The target is the AMP-activated protein kinase glycogen-binding domain-containing protein from a Gemmatimonadota bacterium.

Target sequence: MRNPTPRRPPTWDPVQRGRAPAAADGEATLAPQIEIRPAGDRGVRLLVRAPGASSVELAADFTDWHPVMLERVMEEGAWQLLLPVASGLHRLNVRIDGGKWIAPAGTTRSADEFGSEVGIVAVP

Starting nanobody, numbered sequentially: QVQLQESGGGLVQAGGSLRLSCAVSGISVRNRNMYWYRQAPGKQRELVAIILDVGIANYADSAKGRFTISRDNTKNTVYLQMDNLKPEDTAVYYCNAWADGNEYWGQGTQVTVSS

Modelled complex:
């Protein structure tokens, strides 16, 4: 029996407040970009590029939607989290410098039942 | 100076248990992602477990249900409890962390599981 994917809480979206659809504007600006890279045989490296950021947080189904801090790496503007994430589709958001939660560039964007955007990534 | 030091490895029969420890100095394990890796002879180093800064753990499929990562913030120490050990768990186990853009590794502790 496979483990069910944790469900995003119905009230999860700390910054969606009657604002114009910011997703298009976020995509058109210096929005953070996420990449999924292999990290050995059984791990993945989630790499987020966010030039000028002082902090980057990730909330995802594999974090039970708790915000987690990404690690700054030596590459300028680069942040990472390494974890053994199951293959398949996963949902996530990122937050730069304590700002709003967004679906980063490099994801397929999807609206939840409350109109908030979440990023979908494929983990091979 | 950041230092990670693993201990608790050894020889154990299949089905047995070991608890590995990673004593950390120079950085805090509190509110920090902490990692366990292993490397079997002739294989690439593989990620086994992570404890996220918020205390949630993730495990490789090979470890799920058998291994538990935890931390003790007062001792500045991370643990890997390994139960129901199998010969394929034989490897050097490494503790790992990132701080201020730098990656840190411990020296490793050998775990050998006999059939």
């Amino acid at each position: 029996m496979r483990n069910p994917t944790p469900r995003r809480p119905p009230t999860w979206d700390p910054v969606q407040r009657g604002r114009a659809p910011a997703a298009a504007d976020g995509e058109a600006t210096l929005a953070p970009q996420i990449e999924i890279r292999p990290a050995g045989d059984r791990g993945v490296r989630l790499l987020v590029r966010a030039p000028g950021a002082s902090s980057v947080e990730l909330a995802a189904d594999f974090t039970d939607w708790h915000p987690v801090m990404l690690e700054r790496v030596m590459e300028e503007g680069a942040w990472q989290l390494l974890l053994p994430v199951a293959s398949g589709l996963h949902r996530l958001n990122v937050r730069i410098d304590g700002g709003k939660w967004i679906a980063p560039a490099g994801t397929t964007r999807s609206a939840d039942e409350f109109g908030s955007e979440v990023g979908i990534v494929a983990v091979p | 100076q950041v230092q990670l030091q693993e201990s608790g490895g050894g020889l154990v029969q299949a089905g047995g248990s070991l608890r590995l420890s990673c004593a950390v100095s120079g950085i805090s394990v509190r509110n920090r992602n902490m990692y366990w890796y292993r490397q079997a002879p002739g294989k690439q180093r593989e990620l086994v477990a992570i404890i996220l800064d918020v205390g949630i753990a993730n495990y490789a499929d090979s470890a799920k249900g058998r291994f538990t990562i935890s931390r003790d913030n007062t001792k500045n120490t991370v643990y890997l409890q390994m139960d129901n050990l199998k010969p394929e768990d034989t490897a050097v186990y490494y503790c790992n962390a990132w701080a201020d853009g730098n990656e840190y590794w411990g020296q490793g502790t050998q775990v050998t599981v006999s059939s």

All structures and binding outcomes here are computed, with no experiment behind them.

The first candidate carries Y35F in CDR1 and is predicted to bind less strongly than the starting design, our initial baseline. The binder's Tyr35 rests against target Leu82, whereas the phenylalanine variant finds no reliable pose. Only a hydroxyl is removed, which suggests that a polar group helps here.

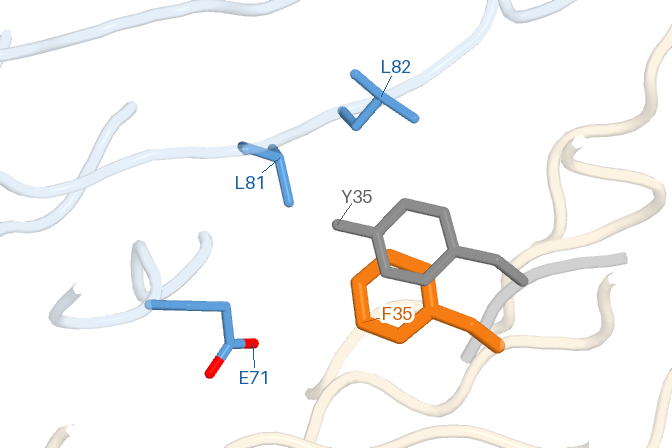
Y35F near target Glu71, Leu81 and Leu82, with the old side chain gray, the new one orange and target residues blue. These views use one predicted model apiece and draw its polar contacts as dashes; the description keeps to bonds found in a majority of the models.

Carrying R32H, Y35S and I50L, the binder underperforms the baseline in predicted binding. Its Arg32 has no lasting contact to lose, but Tyr35 and Ile50, in CDR2, lie against target Leu82 and Leu83. The variant's placement is uncertain, and no single change can be blamed.

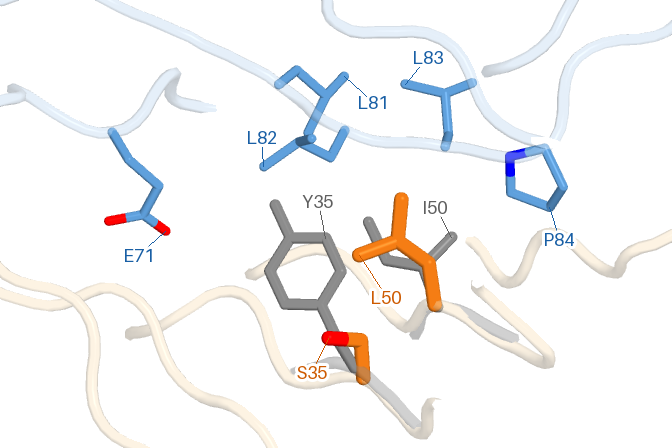
I50L and Y35S, overlaid on the baseline pose, near target Glu71 and Leu81 to Pro84.

N33D, in CDR1, is expected to weaken binding. The binder's Asn33 hydrogen-bonds to the backbone of target Met69, and the variant does not dock convincingly. Aspartate has nearly the same shape but cannot donate a hydrogen bond from its side chain, a plausible cause.

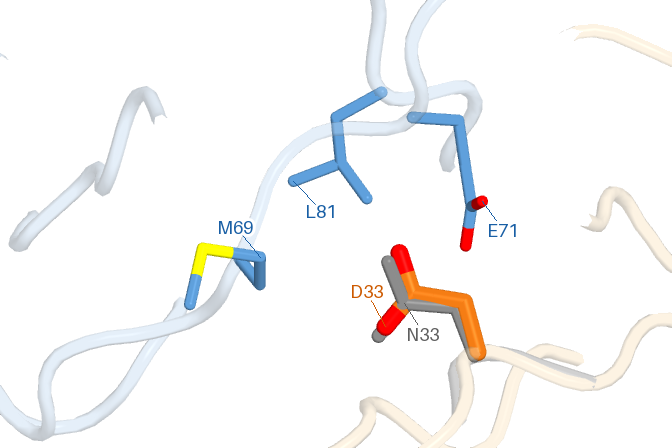
N33D, overlaid on the baseline pose, near target Met69, Glu71 and Leu81.

According to the prediction, the variant with Y35H, D53V and V54L binds worse than the baseline. Besides replacing Tyr35, it alters two CDR2 residues: Asp53, which touches target Val68 and Met69 and hydrogen-bonds to the Met69 backbone, and Val54, which meets target His66. No clear pose emerges, and the effects cannot be separated.

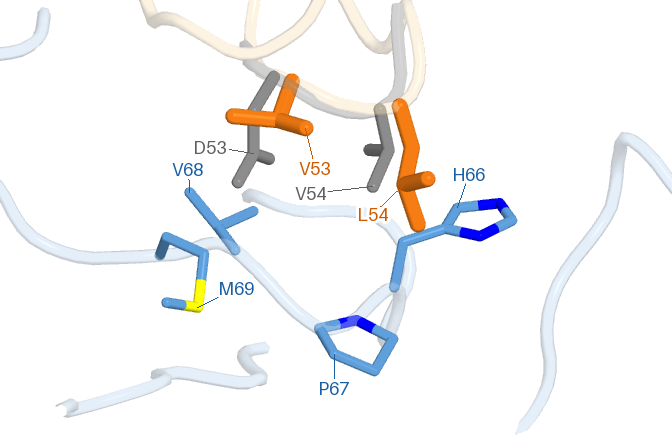
D53V and V54L beside target His66 to Met69.

Should the binder carry Y59F, its predicted affinity rises. This CDR2 residue only grazes target Pro84, with or without its hydroxyl, so the contacts do not explain the gain. Y59F joins the baseline.

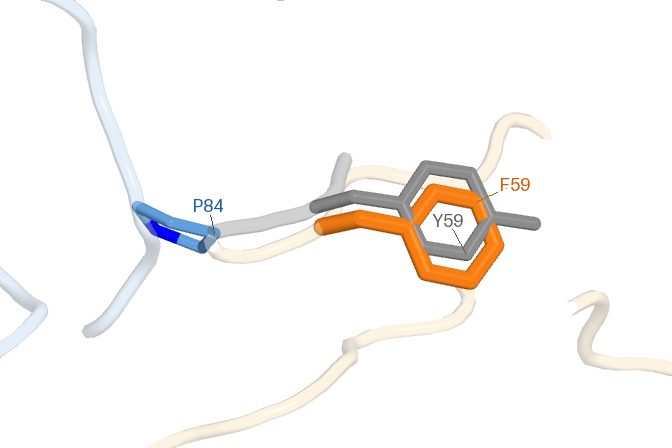
Y59F near target Pro84.

Y35F is assessed again, now alongside Phe59, and the variant is modelled to bind far less strongly than the baseline. Once more, a pose with the binder's Tyr35 against target Leu82 gives way to an uncertain one. An aromatic ring alone appears insufficient here.

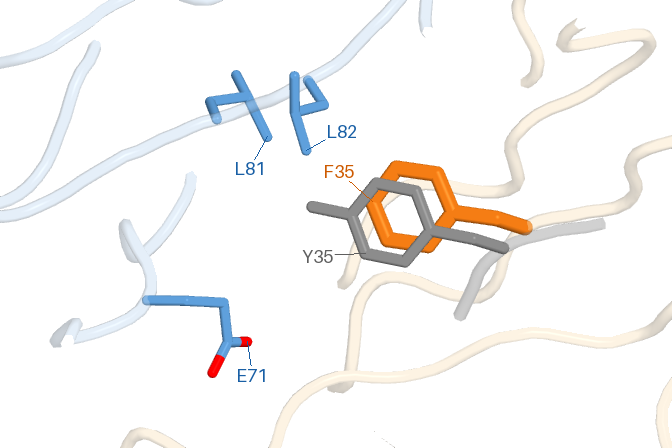
Y35F beside target Glu71, Leu81 and Leu82.

With N33Y, the binder falls far short of the baseline in predicted binding. In this baseline, Asn33 hydrogen-bonds to target Glu71 as well as the Met69 backbone. The variant has no dependable pose, probably because a bulky ring cannot reproduce the bonds of a compact amide.

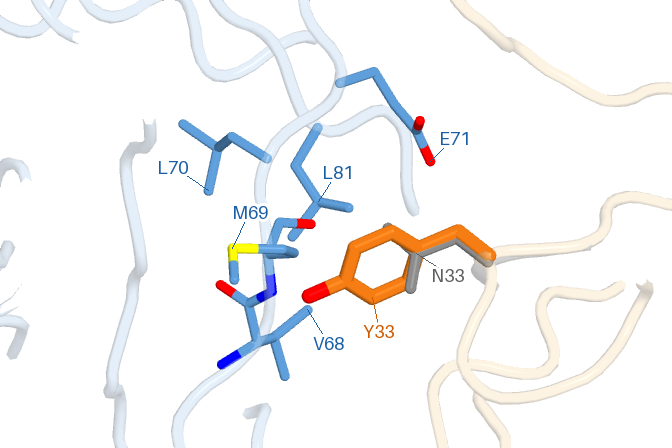
N33Y, overlaid on the baseline pose, near target Val68 to Glu71 and Leu81.

N33D, repeated on this baseline, is expected to weaken binding greatly. The binder again fails to settle on the target. Aspartate would give up the amide donor and put a negative charge beside target Glu71, so even a close match in size seems inadequate.

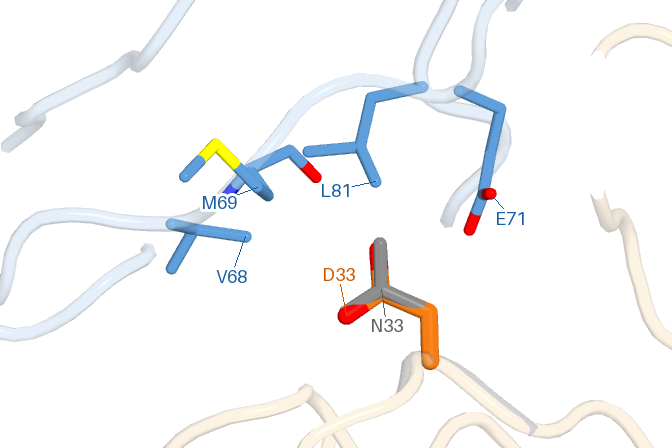
N33D, overlaid on the baseline pose, near target Val68, Met69, Glu71 and Leu81.

By the prediction, the Y35Q variant binds about as well as the baseline. Unlike the tyrosine resting on target Leu82, Gln35 makes no persistent contact, and the binder's Trp98 loses touch with target Gln80. The contacts do not explain this tolerance, though glutamine keeps a polar group that phenylalanine lacks. Tyr35 stays.

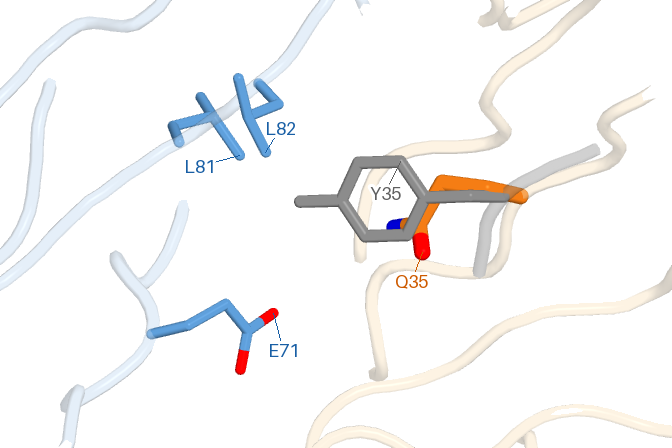
Y35Q beside target Glu71, Leu81 and Leu82.

If the binder takes on I50K, L52F and I56M, its computed affinity falls sharply. The original CDR2 residues form a hydrophobic surface: Ile50 meets target Leu83, Leu52 meets target Thr63, Val68 and Leu81, and Ile56 meets target His66. The variant lacks a credible pose. Burying a lysine or crowding in a ring could each be responsible.

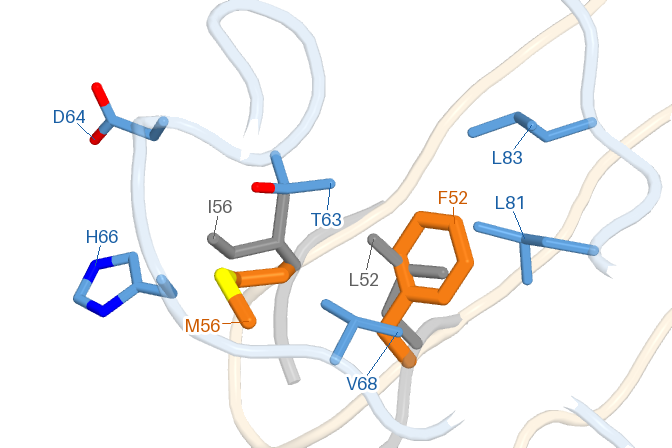
I56M and L52F, overlaid on the baseline pose, near target Thr63, Asp64, His66, Val68, Leu81 and Leu83.

The next candidate combines D53E, V54N and the reversion F59Y, and is predicted to bind far less strongly than the baseline. It cannot be placed with confidence. Lengthening the binder's Asp53 may disturb its bond to the target's Met69 backbone, and asparagine may suit target His66 less than valine does, but undoing Y59F could also contribute.

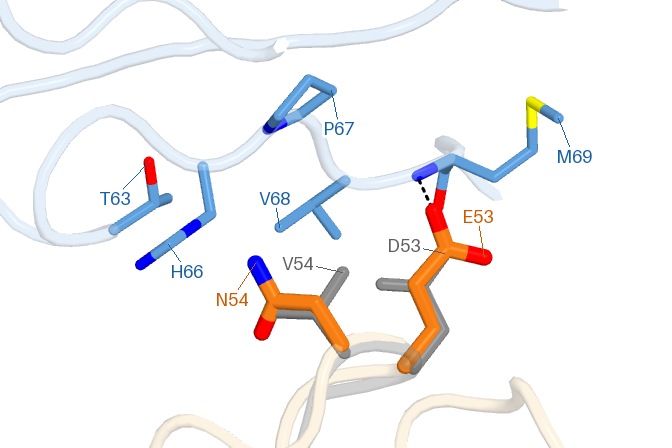
D53E and V54N beside target Thr63 and His66 to Met69.

Bearing Y35I, I56T and W98R, the binder greatly underperforms the baseline in modelled binding. Trp98, in CDR3, ordinarily spreads across target Glu71, Val73 and Gln80, while Tyr35 and Ile56 meet target Leu82 and His66. Losing two aromatic surfaces could explain the unsettled pose, although no change is isolated.

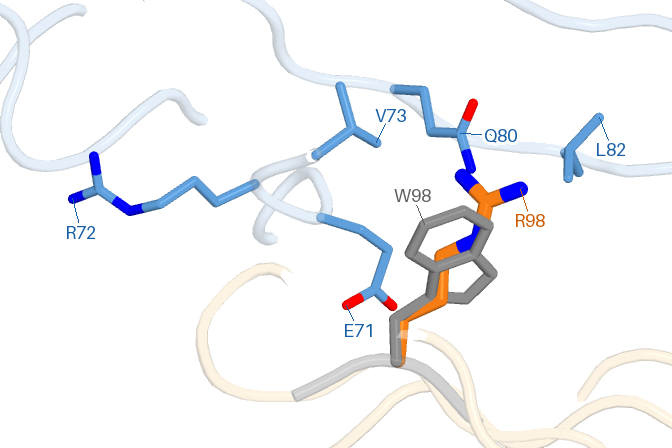
W98R, overlaid on the baseline pose, near target Glu71 to Val73, Gln80 and Leu82.

Y35W is expected to strengthen binding greatly. Where tyrosine simply leans on target Leu82, Trp35 hydrogen-bonds to that residue's backbone and packs against target Glu71. The indole offers a broad ring and an NH donor together, which likely suits this edge of a target strand and outweighs the lost contact between the binder's Trp98 and target Gln80. Y35W enters the baseline.

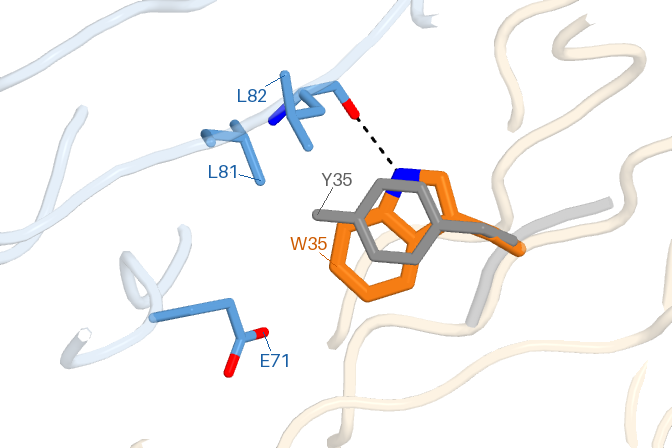
Y35W beside target Glu71, Leu81 and Leu82.

The prediction has the I56A variant binding worse than the new baseline. The binder's Ile56 sits against target His66, which alanine scarcely reaches. A lone methyl group seems too small to cover this part of the target's loop.

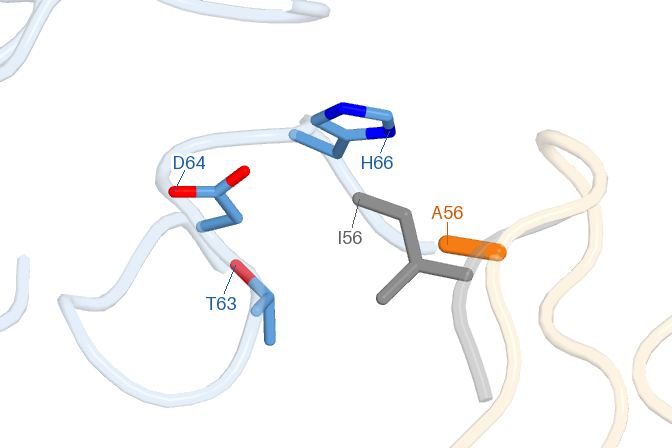
I56A near target Thr63, Asp64 and His66.

Should the binder carry N58L, in CDR2, its predicted affinity holds roughly steady. Asn58 touches target Pro84, and leucine adds target Leu83. The binder's Ile50 and Ile56 also pick up target Pro84 and Thr63, respectively. Extra contacts need not bring a gain, and the baseline keeps Asn58.

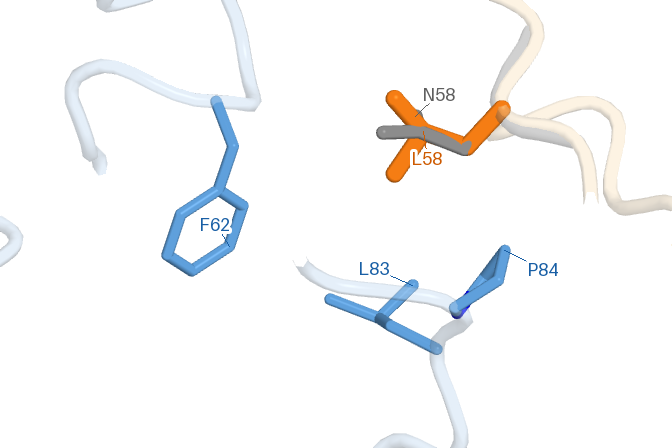
N58L near target Phe62, Leu83 and Pro84.

Assessed next is I56L, and this variant is computed to bind about as strongly as the baseline. Leucine trades isoleucine's contact with target His66 for one with target Thr63. Taken with the alanine result, this suggests that hydrophobic bulk matters more than exact branching. Ile56 remains.

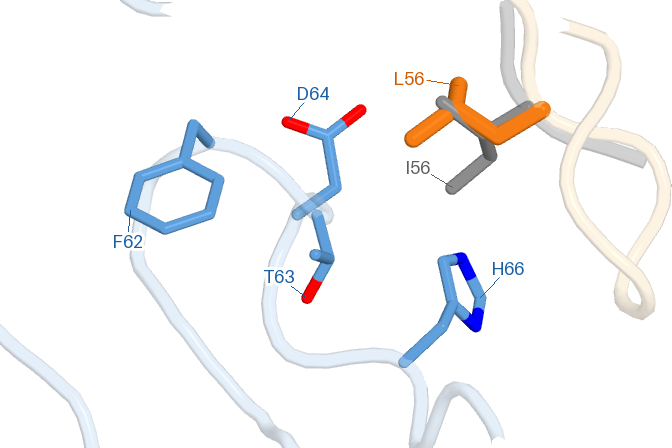
I56L near target Phe62 to Asp64 and His66.

With N58F, the binder trails the baseline by a wide margin in predicted binding. Phenylalanine reaches target Phe62 and Leu83 in addition to the Pro84 that asparagine touches, so lost contacts are not the explanation. Since leucine is tolerated, the ring may be too large or rigid for the space.

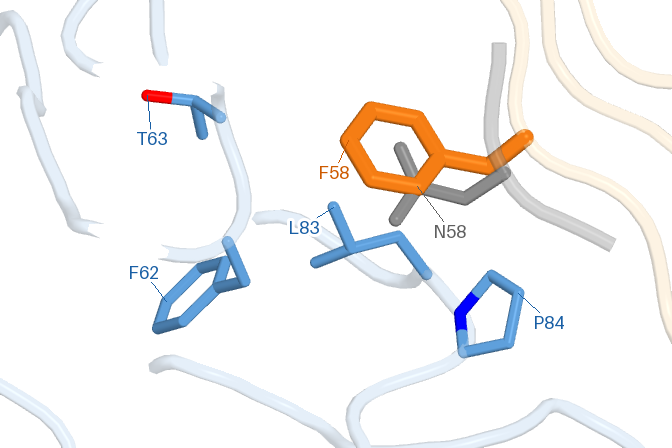
N58F near target Phe62, Thr63, Leu83 and Pro84.

Together, N58G, F59M and D100T are expected to weaken binding considerably. Glycine gives up most of Asn58's contact with target Pro84. Binder position 59 still only brushes that proline, and position 100, in CDR3, has no stable contact either way. Removing the side chain at 58 is a possible cause, but remains untested alone.

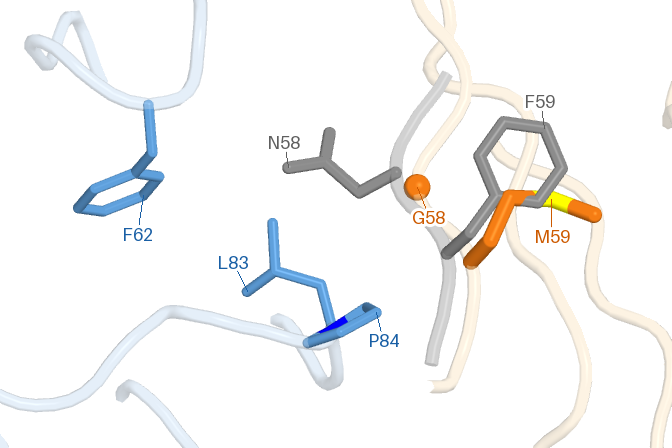
N58G and F59M near target Phe62, Leu83 and Pro84.

According to the prediction, the variant with V54M, N58L and G101A binds better than the baseline. The binder's Met54 keeps valine's contact with target His66, and Leu58 again spans target Leu83 and Pro84. In CDR3, Ala101 nestles against target Arg72, Val73 and Met74, which glycine hardly touches. N58L alone made little difference, so the gain may come from either other change or from the combination. All three are kept.

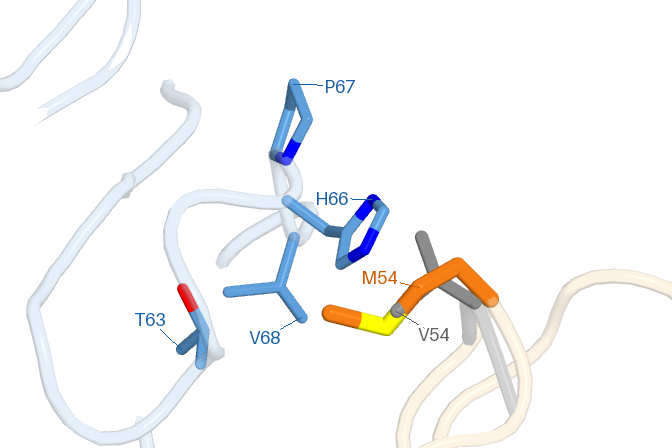
V54M beside target Thr63 and His66 to Val68.

This last candidate is the best overall. It carries Y35W, V54M, N58L, Y59F and G101A, has a confidently modelled interface, and is predicted to bind far better than the starting design.

Final sequence: QVQLQESGGGLVQAGGSLRLSCAVSGISVRNRNMWWYRQAPGKQRELVAIILDMGIALFADSAKGRFTISRDNTKNTVYLQMDNLKPEDTAVYYCNAWADANEYWGQGTQVTVSS

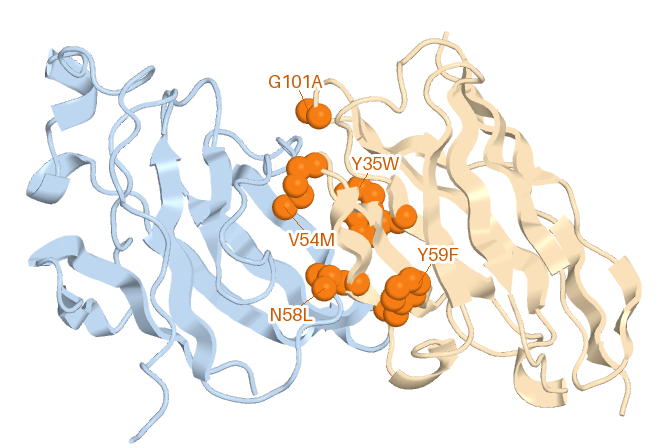
The final complex, with the target pale blue, the binder pale orange and side chains that differ from the start as orange spheres.

The predictions favor a binder that combines hydrogen bonds to the target's backbone with well-fitted hydrophobic packing. In CDR1, they prefer tryptophan at 35, bonding to the backbone of target Leu82, and asparagine at 33, bonding to target Met69 and Glu71. In CDR2, the best design keeps Asp53 on the target's Met69 backbone, sets aliphatic side chains at 50 and 58 against target Leu83, and covers target Thr63, His66 and Val68 with Leu52, Met54 and Ile56. Phenylalanine is preferred to tyrosine at 59, for unclear reasons.

In CDR3, Trp98 and the small Ala101 cover the target's Glu71 to Met74 stretch. Target Arg42 forms a salt bridge with the binder's Glu103 and a hydrogen bond with framework Tyr37, while framework Leu47 packs against target Arg42, Leu83 and Pro84; these three binder positions were never varied.

The predictions argue against aspartate or tyrosine at binder position 33, phenylalanine at 35 or 58, and shrinking 56 to alanine. Combinations that replace Ile50, Leu52, Asp53 or Trp98 also fare poorly, though the share of each change is unknown.